Reshaping a nanobody against a core-binding domain

The target is a core-binding (CB) domain-containing protein from Actinomycetes.

Target sequence: MVGDEYYPDHLLPVIREQEVRYRRFAELREQVLLEYGYNTARAYWGDLEDVFRWAVERDKDVLALTEKDVKQYIALLRRRKYSHNTIRRHVTTLRKLYDELISRGHRNDNPAKRVIVTSVATKPNAV

Starting nanobody, numbered sequentially rather than by an antibody scheme: DVQLVESGGGLVQPGGSLRLSCAASESIQSTLRMAWYRQGPGEQRELVAVISSSGVTAYADSVKGRFTISRDNAKNMVYLLMSNLRPEDTAVYYCNRNNRDPWGQGTQVTVSS

Folding the sequences together gives this model.
Amino acid sequence: MVGDEYYPDHLLPVIREQEVRYRRFAELREQVLLEYGYNTARAYWGDLEDVFRWAVERDKDVLALTEKDVKQYIALLRRRKYSHNTIRRHVTTLRKLYDELISRGHRNDNPAKRVIVTSVATKPNAV
Amino acid sequence: DVQLVESGGGLVQPGGSLRLSCAASESIQSTLRMAWYRQGPGEQRELVAVISSSGVTAYADSVKGRFTISRDNAKNMVYLLMSNLRPEDTAVYYCNRNNRDPWGQGTQVTVSS
Repeated sequence: MVGDEYYPDHLLPVIREQEVRYRRFAELREQVLLEYGYNTARAYWGDLEDVFRWAVERDKDVLALTEKDVKQYIALLRRRKYSHNTIRRHVTTLRKLYDELISRGHRNDNPAKRVIVTSVATKPNAV
Repeated sequence: DVQLVESGGGLVQPGGSLRLSCAASESIQSTLRMAWYRQGPGEQRELVAVISSSGVTAYADSVKGRFTISRDNAKNMVYLLMSNLRPEDTAVYYCNRNNRDPWGQGTQVTVSS
């Protein structure tokens, strides 16, 4: 069997696209982080890795998210009980990612631009 | 769940052409893979064509060179242009997000004289 191209041959080009998308995402992530100090860059790196994993799990293209997708991701972060400030950092990081995509001509809108993180998710201290 | 509604099927003579449409109830912009499947009488549903968000396509060997999948994210539409149709292409055709959604009713394609 030459090349293991396989058994469903009709899927292989689409399956391999996942690897190309991860490399492109990683390059964009590095570009976004160039202007920040170490601690900020480390936090933003984690934020971007998390959204990528979320997108992969749901068969979504992380570079093509819509505003609705971003709101769904934010809802997930609230279910994880992340603080208001942590969620705001995730939204800020997403805005920067999509601004970079716009500057490269890969899209013409920022799906995180108008997303508002409210403080209502903060829980009262019961103890 | 995105609802997917197939249309464009019908009766066509061998060698003829049809264009199937799939209308999505929500944006498919961020959907990585959209696909067409088909199921003949008494047969298992089989993958016919798939298209990625970046436009990469793949086809079953039985339809290569005859079928073309495309997507229009702005209109939330996926298409299957079928050319040089054969009797063995007779089936109900379904659109799906890479086998992730409940199956719709599909659209019947019948290739017969």

Every structure and outcome here comes from computation, not from an assay.

Round 1. Q: Do lysine in place of the binder's Ser30 and leucine in place of its Arg100 weaken predicted binding? A: Yes, greatly, and no reliable pose emerges. Ser30 in CDR1 hydrogen-bonds to target Asp69, lies against Leu65 and pairs backbones with Asp61, so lysine may be too long here. Arg100 only grazes the target. The starting design remains the template, the best so far.

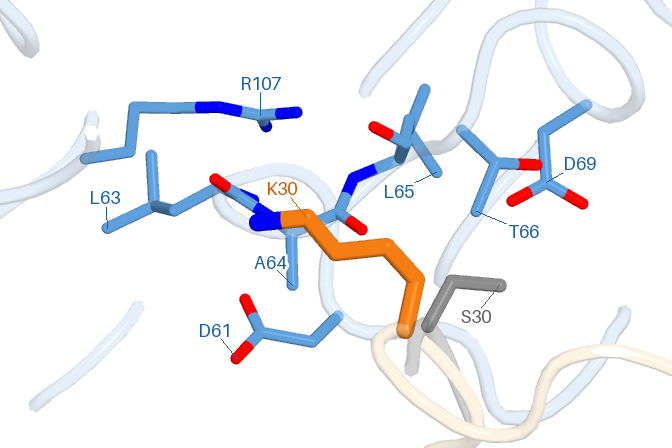
Lysine in place of Ser30, laid on the template's pose near target Asp61, Leu65 and Asp69 (old side chain gray, new orange, target blue). Throughout, dashed lines are the polar contacts of just the one model drawn; the text counts only contacts that most of the models share.

Round 2. Q: Do phenylalanine in place of Val50 and tyrosine in place of Arg100 cost any predicted binding? A: Yes, a great deal, leaving no dependable pose. Val50 in CDR2 rests on target Val14, where a ring may not fit. Losing CDR3's Arg100 near target Glu57 and Asp59 could also matter.

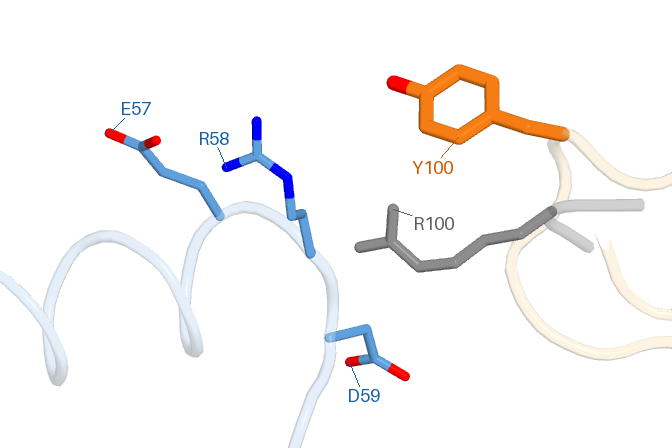
Tyrosine in place of Arg100, laid on the template's pose near target Glu57, Arg58 and Asp59.

Round 3. Q: Is the predicted effect of isoleucine in place of Ser27 and glycine in place of Ser30 positive, negative or null? A: Strongly negative, with the pose uncertain. Ser27 merely brushes target Thr66. Glycine lacks Ser30's hydroxyl for target Asp69 and may loosen the loop.

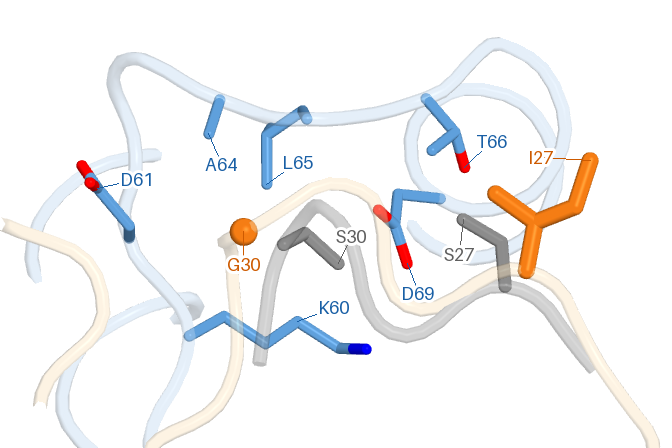
Isoleucine in place of Ser27 and glycine in place of Ser30, laid on the template's pose near target Thr66 and Asp69.

Round 4. Q: Is the binder predicted to bind better with lysine in place of Ser52 and asparagine in place of Ser54? A: No, far worse, and it cannot be placed reliably. Both CDR2 serines hydrogen-bond to target Glu17. Lysine complements that charge but may be too long.

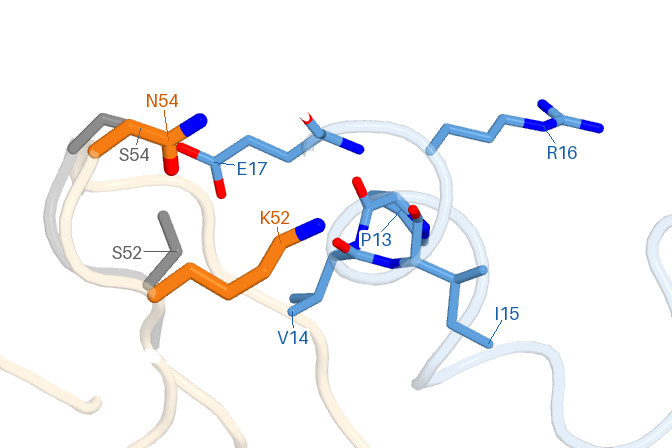
Lysine in place of Ser52 and asparagine in place of Ser54, laid on the template's pose near target Val14 and Glu17.

Round 5. Q: True or false: glycine in place of Arg33 and arginine in place of Ser54 strengthen predicted binding. A: False; it falls sharply, without a credible pose. Glycine gives up Arg33's salt bridge to target Asp59 and its packing on Val14. The new arginine may be repelled by target Arg21 and Arg24.

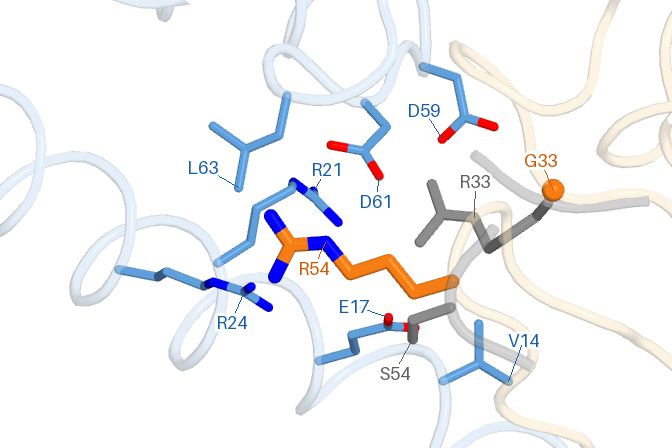
Glycine in place of Arg33 and arginine in place of Ser54, laid on the template's pose near target Val14, Arg21 and Asp59.

Round 6. Q: Do threonine in place of Ser30 and aspartate in place of Leu32 make a weaker binder in the prediction? A: Yes, much weaker, with no settled pose. Leu32 lies against target Asp59 and Lys60 and pairs backbones with Asp59. Aspartate puts like charges together, and threonine's extra methyl may crowd position 30.

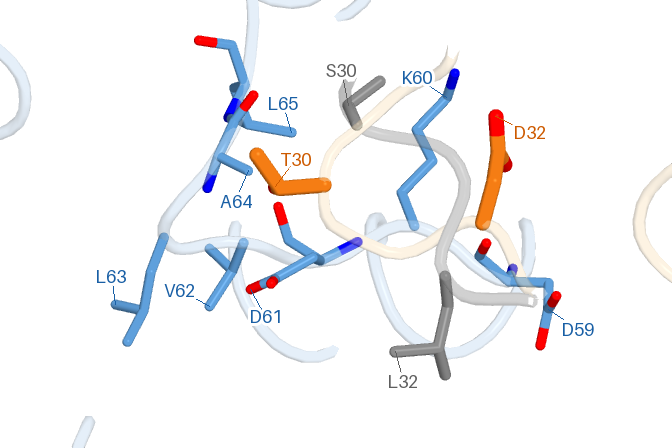
Threonine in place of Ser30 and aspartate in place of Leu32, laid on the template's pose near target Asp59, Lys60 and Asp61.

Round 7. Q: Do asparagine in place of Ser52 and tyrosine in place of Ser54 cost any predicted binding? A: No, it holds about level. Both hydrogen bonds to target Glu17 go, but the tyrosine settles against target Arg21 and Arg24, perhaps compensating. The template stays.

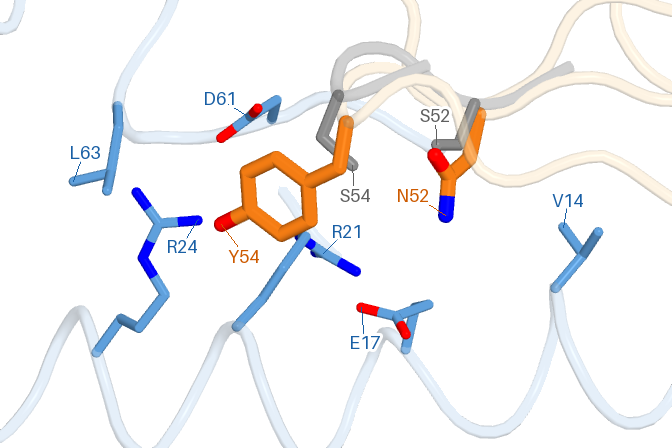
Asparagine in place of Ser52 and tyrosine in place of Ser54, near target Glu17, Arg21 and Arg24.

Round 8. Q: Is the predicted effect of isoleucine in place of Thr31 and histidine in place of Arg33 positive, negative or null? A: Positive. Histidine keeps the packing on target Val14 and trades the Asp59 salt bridge for packing and hydrogen bonds through side chain and backbone. Binder Arg97 gains hydrogen bonds to the backbone of target Arg58 and Asp59. Position 31 still hardly meets the target, though neither replacement is tested alone. Both enter the template.

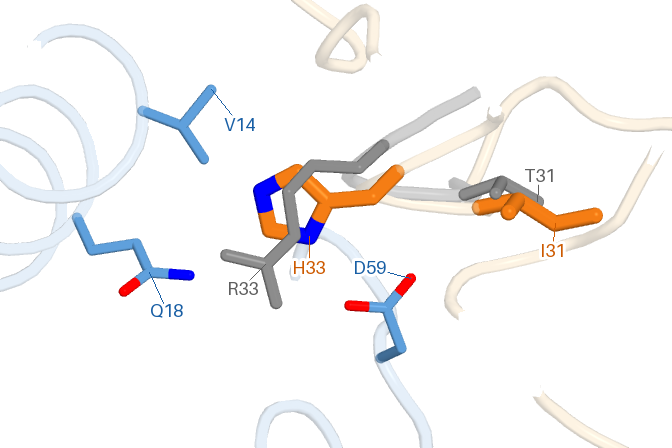
Isoleucine in place of Thr31 and histidine in place of Arg33, near target Val14, Gln18 and Asp59.

Round 9. Q: Is predicted binding better with arginine in place of His33 and aspartate in place of Val56? A: No, worse. The salt bridge to target Asp59 returns, but the hydrogen bonds from His33 and binder Asn98 go. Val56 packs on target Pro13 and Glu17, whereas aspartate brings a like charge to Glu17. Either replacement could be responsible.

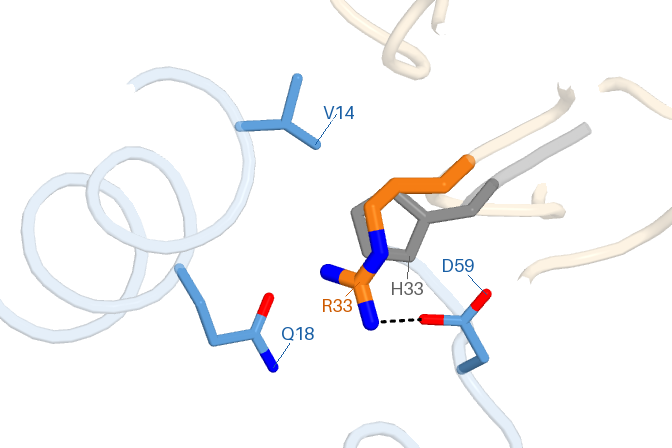
Arginine in place of His33, near target Val14, Gln18 and Asp59.

Round 10. Q: True or false: asparagine in place of Ser54 strengthens predicted binding. A: False; it is essentially unchanged. Hydrogen bonds to target Glu17 and Arg21 give way to glancing contacts, suggesting that they contribute little. The template keeps serine.

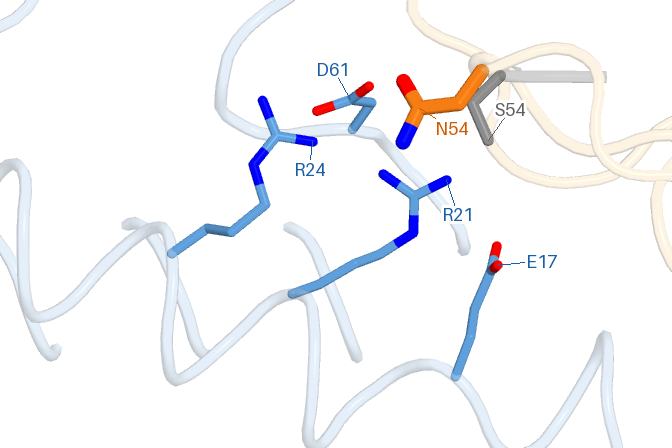
Asparagine in place of Ser54, near target Glu17, Arg21 and Arg24.

Round 11. Q: Do serine in place of Leu32 and isoleucine in place of Ser52 weaken predicted binding? A: Yes, severely, and the pose is unresolved. Serine offers little to replace leucine's packing on target Arg21, Asp59 and Lys60, while isoleucine cannot hydrogen-bond to target Glu17.

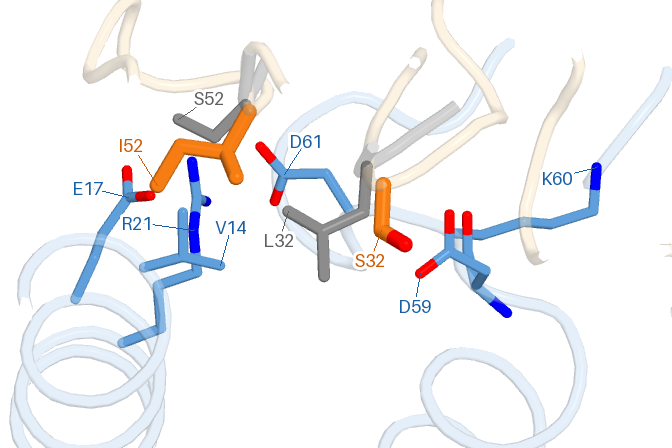
Serine in place of Leu32 and isoleucine in place of Ser52, laid on the template's pose near target Glu17, Arg21 and Asp59.

Round 12. Q: Do asparagine in place of Ser30 and threonine in place of Ala58 cost any predicted binding? A: Yes, a lot. Asparagine keeps the bonds to target Asp61 and Asp69 but leaves Leu65, and threonine in CDR2 shifts from target Leu11 to Pro13. Binder Glu26 loses its salt bridge to target Lys68, and binder Gln29 and Val56 lose packing. The larger side chains may nudge the nanobody out of place.

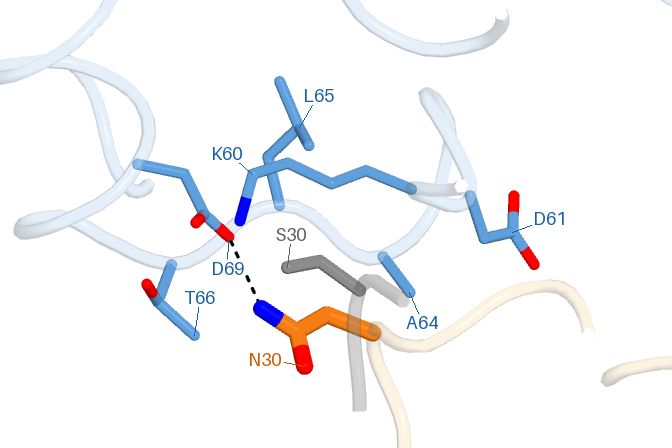
Asparagine in place of Ser30, near target Asp61, Leu65 and Asp69.

Round 13. Q: Is the predicted effect of leucine in place of Ile31 and valine in place of Arg97 positive, negative or null? A: Strongly negative, with no trustworthy pose. Ile31 makes little contact, but valine cannot reproduce Arg97's hydrogen bonds from CDR3 to the backbone of target Arg58 and Asp59, a plausible cause.

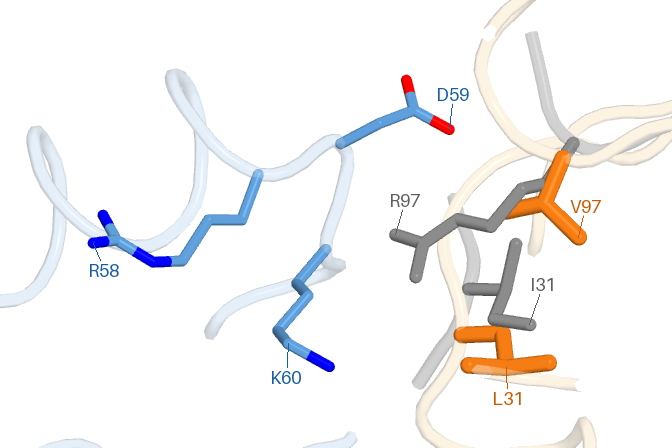
Leucine in place of Ile31 and valine in place of Arg97, laid on the template's pose near target Arg58, Asp59 and Lys60.

Round 14. Q: Is predicted binding better with valine in place of Leu32 and asparagine in place of Ser54? A: Yes, better. Valine keeps leucine's contacts and adds packing on target Asp61. Asn54 gives up serine's hydrogen bonds, binder Ser53 leaves target Asp61, and binder Arg97 loses one backbone bond. Since Asn54 alone is neutral in round 10, the compact valine probably drives the gain. Both join the template.

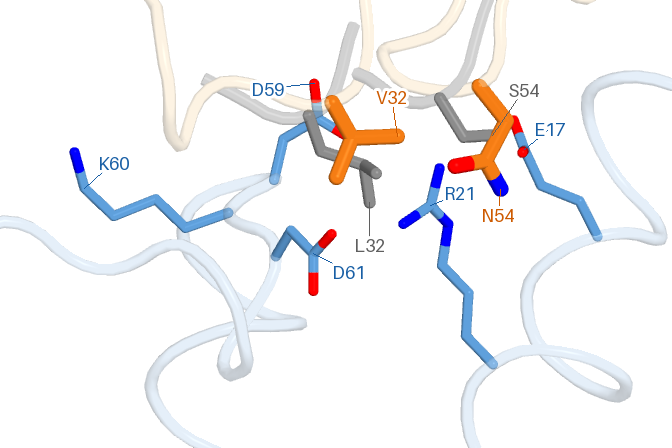
Valine in place of Leu32 and asparagine in place of Ser54, near target Arg21, Asp59 and Asp61.

Round 15. Q: True or false: aspartate in place of Ser53 strengthens predicted binding. A: False; it stays about the same. This CDR2 position swaps a hydrogen bond to target Arg21 for a salt bridge, but repulsion from target Asp61 may cancel the benefit. The template is unchanged.

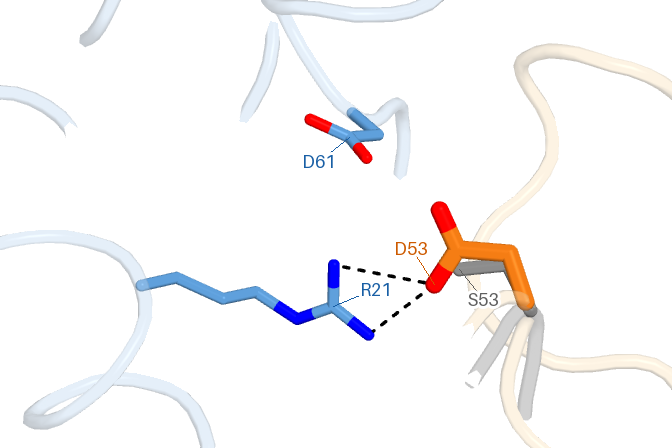
Aspartate in place of Ser53, near target Arg21 and Asp61.

Round 16. Q: Does asparagine in place of Ser53 make a weaker binder in the prediction? A: Not weaker; stronger, in fact. Asparagine keeps the hydrogen bond to target Arg21 and adds one to Asp61. A neutral amide both accepts and donates, which likely suits these oppositely charged neighbours. The template takes Asn53.

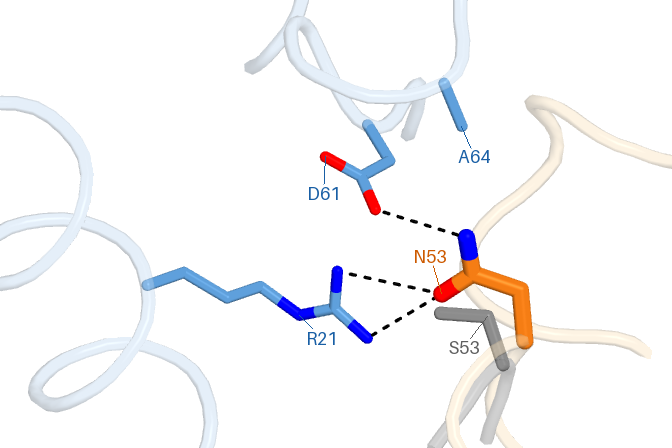
Asparagine in place of Ser53, near target Arg21 and Asp61.

Round 17. Q: Do tyrosine in place of Glu26 and aspartate in place of Ile31 cost any predicted binding? A: Yes, heavily, and no firm pose remains. Tyrosine forfeits the salt bridge to target Lys68, while aspartate brings negative charge near target Asp59.

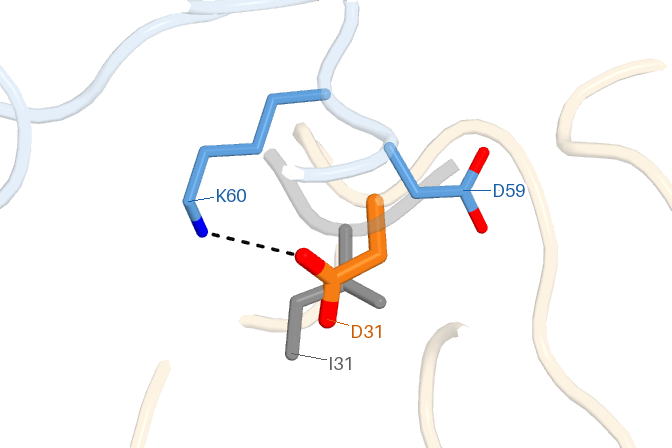
Aspartate in place of Ile31, near target Asp59 and Lys60.

Round 18. Q: Is the predicted effect of isoleucine in place of Val56 and isoleucine in place of Arg97 positive, negative or null? A: Strongly negative, with the pose in doubt. Val56 fits against target Pro13, Val14 and Glu17, perhaps with no room to spare. As in round 13, Arg97's hydrogen bonding to the target backbone is removed.

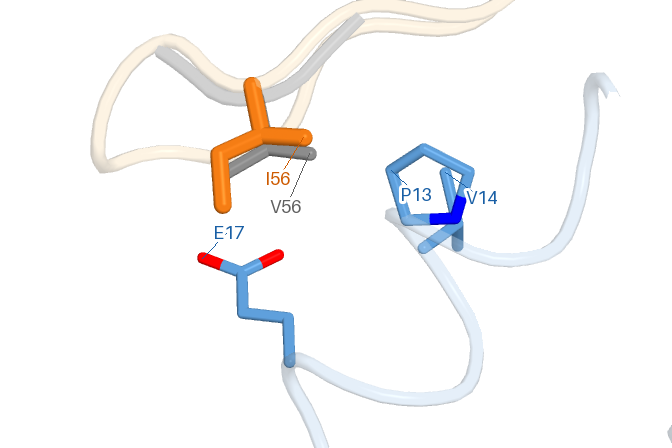
Isoleucine in place of Val56, laid on the template's pose near target Pro13, Val14 and Glu17.

Round 19. Q: Is predicted binding better with aspartate in place of Asn53 and serine in place of Asn54? A: No, worse. Either residue at 54 hydrogen-bonds to target Glu17 here. Aspartate forms a salt bridge with target Arg21 but loses the bond to Asp61 and faces like charges there and at Glu17. Rounds 15 and 16 also point to aspartate as the likely cause.

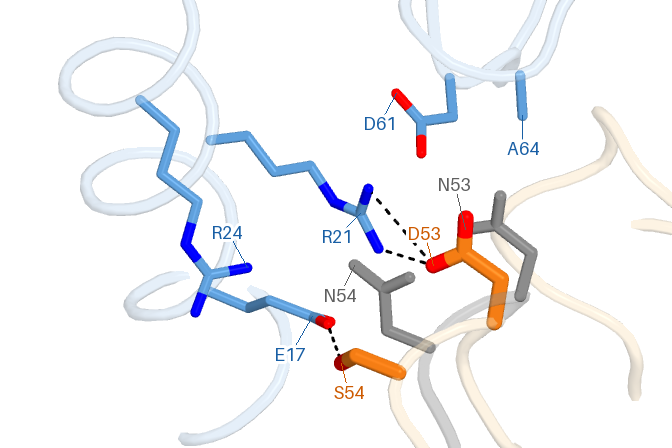
Aspartate in place of Asn53 and serine in place of Asn54, near target Glu17, Arg21 and Asp61.

The best design is the template from round 16, carrying Ile31, Val32, His33, Asn53 and Asn54. It is predicted to bind far better than the start, with a confidently modelled interface.

Final sequence: DVQLVESGGGLVQPGGSLRLSCAASESIQSIVHMAWYRQGPGEQRELVAVISNNGVTAYADSVKGRFTISRDNAKNMVYLLMSNLRPEDTAVYYCNRNNRDPWGQGTQVTVSS

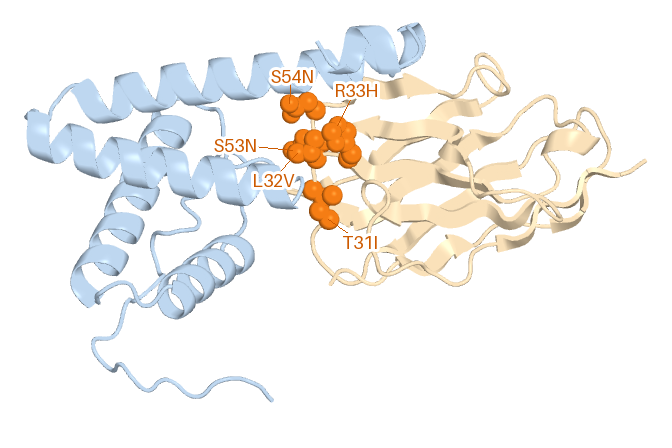
The final complex, target pale blue and binder pale orange, with side chains that differ from the start as orange spheres.

The predictions favor a CDR1 that pairs backbones with the target's Asp59 to Asp61 loop. On the binder, they favor a small hydroxyl at 30 for target Asp69, a compact hydrophobic side chain at 32, and histidine at 33, alongside Ile31, against target Val14 and Asp59. In CDR2 they favor a neutral amide at 53 between target Arg21 and Asp61, a small polar residue at 52 for Glu17, and Val56 and Ala58 against the helix bearing target Leu11, Pro13 and Val14. Position 54 is more tolerant. Binder Glu26 and Arg97 appear worth keeping for target Lys68 and the Arg58 backbone.

The predictions discourage replacing binder Ser30, adding bulk against target Val14, and placing acidic side chains beside target Glu17, Asp59 or Asp61. Most of these warnings rest on paired replacements, so the blame on any one position is an inference.